Client: An exposed phenylalanine sits among acidic residues on my target, a Rieske domain-containing protein, and I have a nanobody designed against that patch.

The target sequence is: MTDWIRVCATSDLLPGEFQVAFDGDTAIAVFNIDGSLYAVEDICTHDGGELAGGPIEGFEVECPRHGAKFDLRTGEALCAPAYVPIAKFPVKIENDQVWTRDDR

The starting binder is: QVQLQESGGGLVQAGGSLRLSCTTSGFTSSIITVSWFRQAPGEEREFVGAIRYRTGKEYYADSVKGRFTISRDNAKNTFYLQMNSLKTEDTAVYYCAAKELSPYYYYLEQYWGQGTQVTVSS

Consultant: That is target F22, on a strand near the loops carrying D25, D42, D47 and E50. Every structure and binding effect we discuss is computed, not measured. Numbering runs sequentially along each chain, not by an antibody scheme.

Client: Binder K99, in CDR3, forms a salt bridge with target D25 and hydrogen-bonds to its backbone. Should I prioritize K99N when choosing which binders to make?

Consultant: No, predicted binding falls sharply, and the mutant has no reliable placement on the target. Asparagine is shorter and neutral, so it probably lacks both the reach and the charge to engage D25.

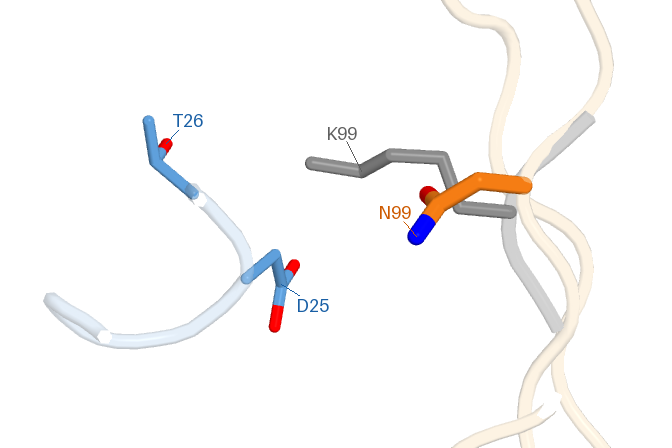
Binder K99N beside target D25 and T26, with the old side chain gray, the new one orange and target residues blue. Here and below, any dashes link polar atoms that lie close in one sampled model; the text follows the consensus of the predictions, so the two can differ.

Client: Binder Y59, in CDR2, rests against target V20 and F22. Tell me plainly whether Y59R helps or harms when paired with K99S at the D25 contact.

Consultant: It harms predicted binding greatly, leaving no convincing complex. An aromatic contact and a salt bridge go together, so this mutant cannot apportion the blame.

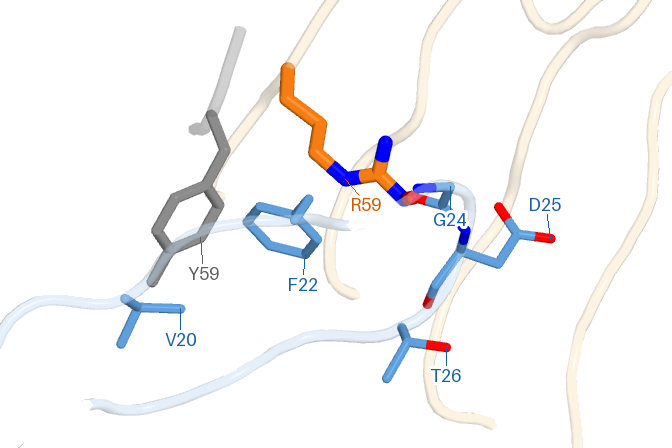
Binder Y59R with target V20, F22 and G24 to T26.

Client: Binder L101, in CDR3, lies against target T45, D47 and G48. I'm thinking about L101I, with Y59S at the V20 and F22 patch. Worth it?

Consultant: Probably not; binding is predicted to fall, and the binder's position becomes uncertain. Serine gives up the ring, while isoleucine branches closer to the backbone and may fit the target loop differently. Either could be responsible.

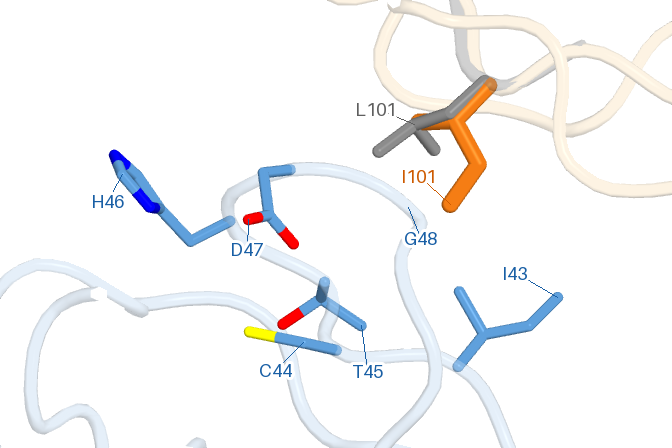
Binder L101I, laid onto the earlier design's pose, beside target I43 to G48.

Client: Binder T55, in CDR2, touches and hydrogen-bonds to target E50. How would you characterise the impact of T55R on the bound state?

Consultant: It is predicted to be strongly destabilised, with no dependable structure to inspect. Arginine near glutamate sounds attractive, but the spacing probably suits a short hydroxyl side chain better than a long charged one.

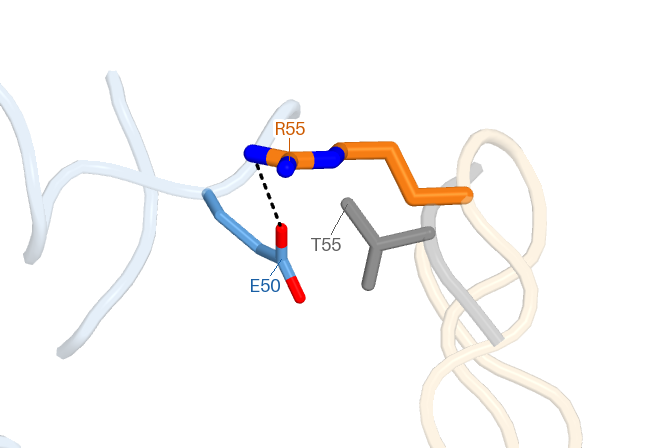
Binder T55R beside target E50.

Client: Is binding lower or higher after Y59R alone, replacing the ring against target V20 and F22?

Consultant: Much lower, by prediction, and no clear binding mode emerges. This replacement is therefore damaging even with binder K99 intact. A flexible, charged side chain is probably a poor cover for those nonpolar residues.

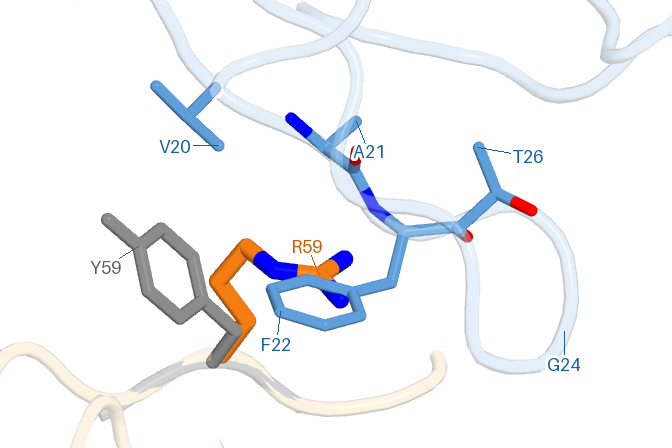
Binder Y59R, laid onto the earlier design's pose, near target V20, A21 and F22.

Client: In CDR3, binder Y106 leans on target V84, while K99 pairs with target D25. Should I prioritize K99T with Y106Q?

Consultant: No, expected binding drops steeply, and the binder cannot be placed with confidence. Threonine cannot keep the salt bridge, which fits the K99N result, though losing the ring at V84 may also contribute.

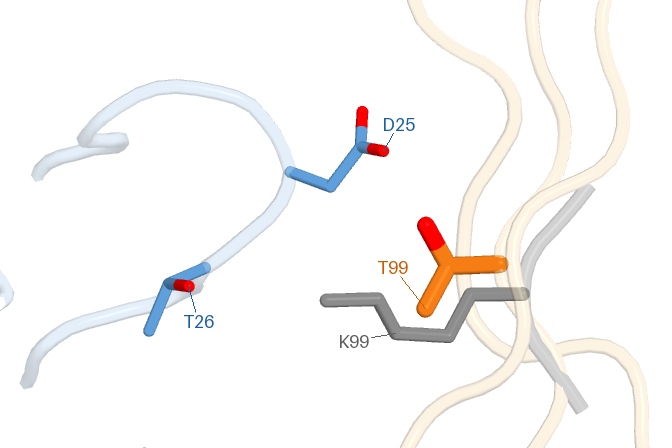
Binder K99T beside target D25 and T26.

Client: Binder L108, also in CDR3, contacts target I43. Does L108M help or harm?

Consultant: Neither, really; predicted binding is about the same. Methionine lies against target E41 instead, apparently trading one modest contact for another. The starting sequence remains the working design.

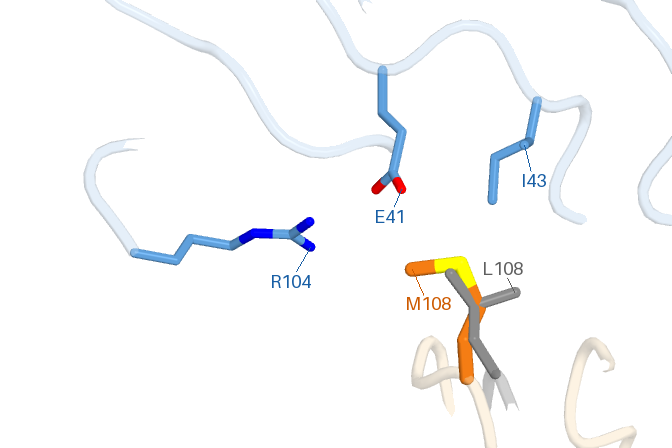
Binder L108M with target E41, I43 and R104.

Client: Binder I32, in CDR1, sits against target I43 and G48. Is I32T worth it?

Consultant: Probably, yes. A gain in binding is predicted, and I32T enters the working design. Threonine touches the same residues, so the contacts do not explain the gain. A smaller, more polar side chain may simply sit more comfortably beside this loop.

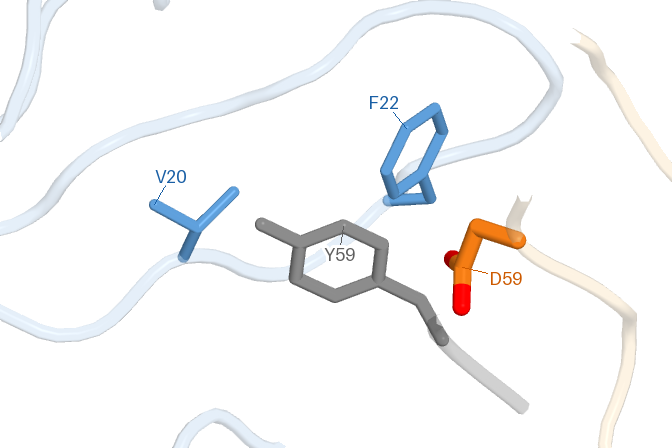
Binder I32T beside target I43 and G48.

Client: In that design, CDR3 residues Y105 and L108 only graze target V84 and E41, respectively. What do Y105V and L108N together do to the bound state?

Consultant: They destabilise it in the prediction. Binder V105 settles against V84, but Y106 loses its contact there and N108 finds no lasting partner. Binder K99 gains a salt bridge to target E41 while approaching the like charge of target R104. The loop seems to rearrange at a net cost, which cannot be assigned to either replacement alone.

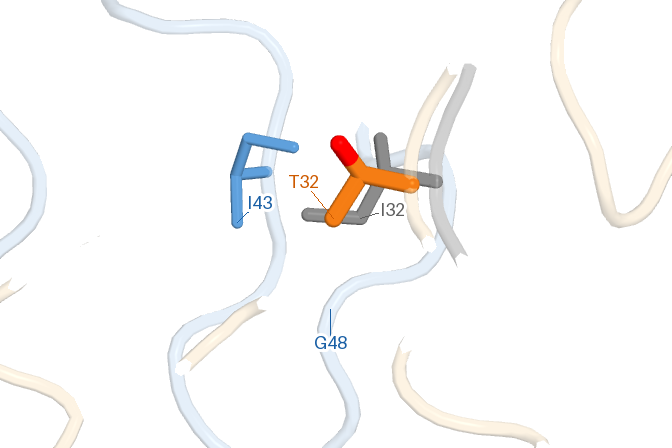
Binder I32T beside target I43 and G48.



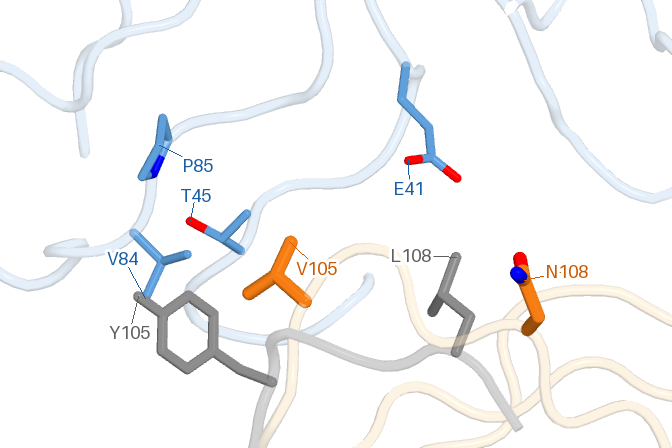
Binder Y105V and L108N with target E41, T45, V84 and P85.

Client: Binder T33, in CDR1, touches the ring of target F22. Is binding lower or higher after T33K?

Consultant: Far lower, as computed, with no trustworthy arrangement of the complex. Several binder residues surround F22, and lysine probably brings too much length and an unwelcome charge into that space.

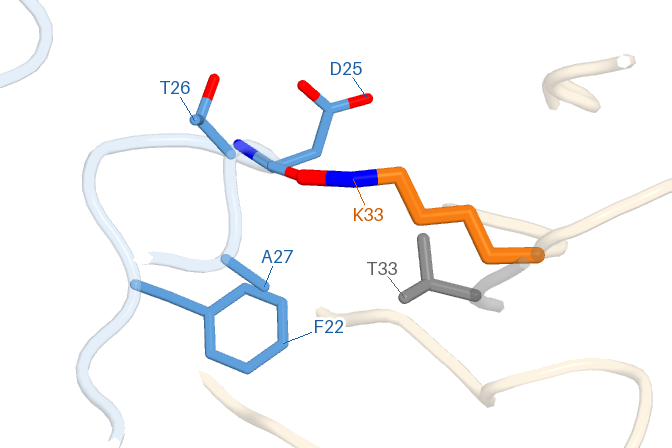
Binder T33K with target F22, D25, T26 and A27.

Client: Binder R52, in CDR2, lies against target F22 and E50, forms a salt bridge with D42 and hydrogen-bonds to its backbone. Should I prioritize R52H?

Consultant: No, predicted binding falls a long way, and the bound geometry is unresolved. Histidine is shorter and mostly neutral, so it is unlikely to cover F22 while also reaching and pairing with D42.

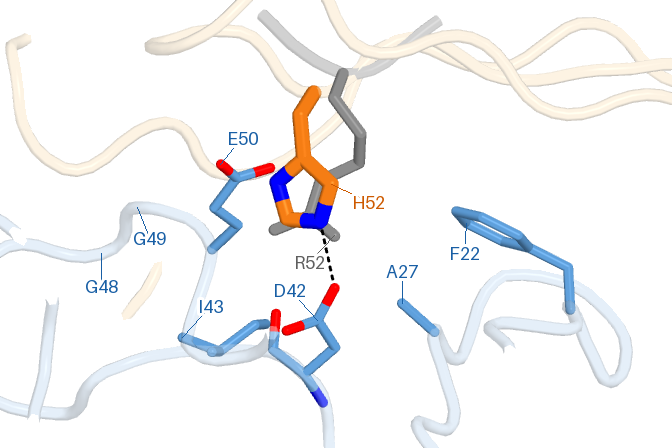
Binder R52H with target F22, D42, E50 and their neighbours.

Client: Back to binder Y105 and its faint contact with target V84. Tell me plainly whether Y105G helps or harms.

Consultant: It helps, with a large predicted gain, and joins I32T in the working design. Glycine only brushes target T45 and V84, but binder L101 now rests on T45 again, as in the starting complex. The benefit is probably indirect: removing a bulky ring or freeing the backbone may let CDR3 seat better.

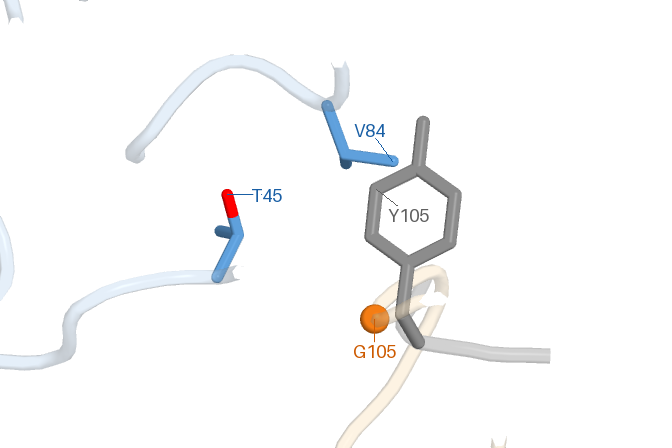
Binder Y105G near target T45 and V84.

Client: Further along CDR3, binder E109 has no persistent target contact, and Q110 hydrogen-bonds to target D25. I'm thinking about E109K with Q110K. Worth it?

Consultant: Probably, yes; binding is predicted to rise, and both go into the working design. Binder K110 lies against D25 and forms a salt bridge with it, and framework F47 gains contact with D25 too. K109 still has no steady partner, though reversing its charge may suit this acidic surface. The salt bridge is a plausible explanation, but neither replacement is tested alone.

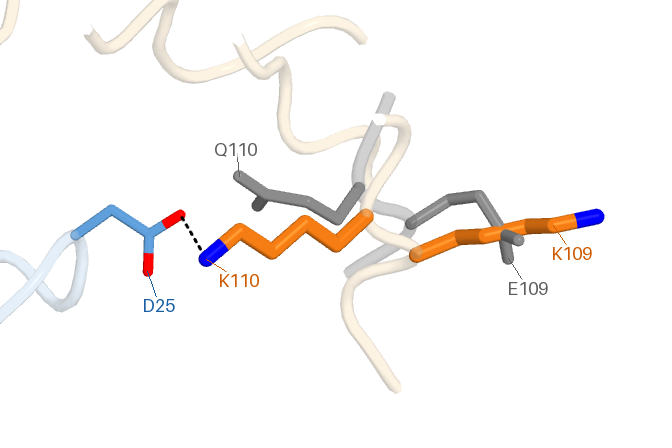
Binder Q110K and E109K with target D25.

Client: Binder Y104 and G105 both skim target T45 and V84. How would you characterise the impact of Y104L with G105F?

Consultant: The modelled bound state is destabilised, so the working design stays as it is. Neither new side chain holds a contact with the target. Restoring a ring at 105 may undo the benefit of glycine, although losing Y104 could also matter.

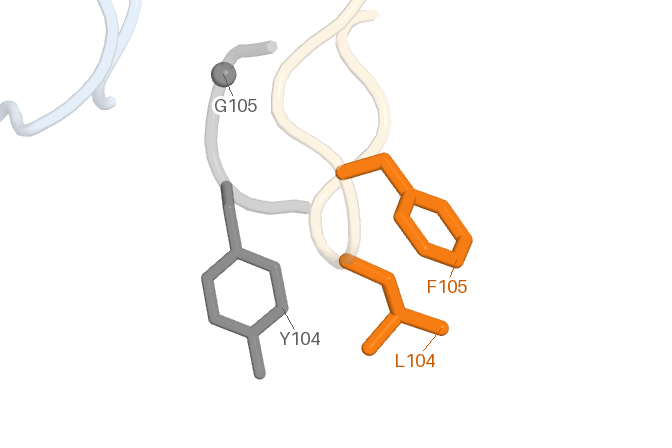
Binder G105F and Y104L, with the old binder laid onto the new pose and no target residue close enough to draw.

Client: Binder Y59 still covers target V20 and F22. Is binding lower or higher after Y59I?

Consultant: Much lower, according to the prediction. Isoleucine keeps F22 but loses V20, and binder T33, F47 and A50 all come away from F22. New hydrogen bonds join binder S30 to the target D47 backbone and binder S35 to target D25, and binder R52 gains a salt bridge to target E50, yet these do not compensate. Hydrophobicity alone seems insufficient: the tyrosine's shape probably supports the whole cluster around F22.

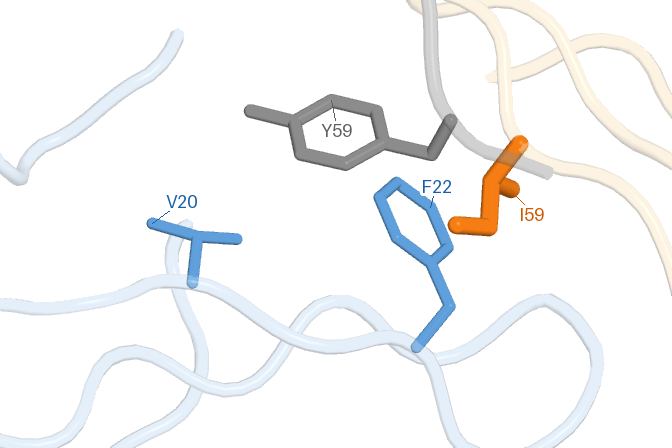
Binder Y59I beside target V20 and F22.

Client: Which design comes out best overall?

Consultant: The one carrying I32T, Y105G, E109K and Q110K. Its predicted binding is far better than that of the starting binder, and its interface is modelled with confidence.

Its sequence is: QVQLQESGGGLVQAGGSLRLSCTTSGFTSSITTVSWFRQAPGEEREFVGAIRYRTGKEYYADSVKGRFTISRDNAKNTFYLQMNSLKTEDTAVYYCAAKELSPYGYYLKKYWGQGTQVTVSS

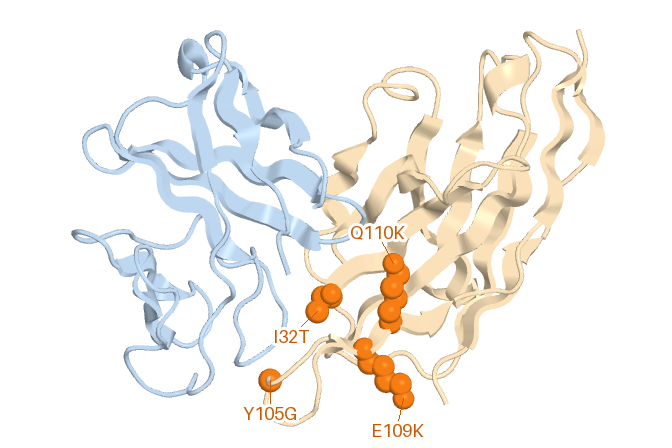
The whole final complex, with the target pale blue, the binder pale orange and side chains that differ from the start as orange spheres.

Client: So what does this target want from a binder?

Consultant: The predictions favor a close fit around target F22, supplied by binder T33, F47, A50, R52 and Y59. Keep position 33 small and keep tyrosine at 59, where it also reaches target V20.

Around that core, they favor long, positive side chains placed to meet the target's acids: binder R52 at D42, and K99 at D25, joined by K110 in the favored K109 and K110 pair. Target E50 appears better served by the short hydroxyl side chain of binder T55. Along the target loop from I43 to G48, they favor threonine at binder 32 and retain leucine at 101, with glycine at 105 and Y106 against target V84.

They argue against short, neutral side chains at binder 52 or 99, non-aromatic ones at 59, and a bulky ring at 105. Avoid lysine at 33 and arginine at 55 as well: even on this acidic site, added positive charge seems to pay only where the side chain fits.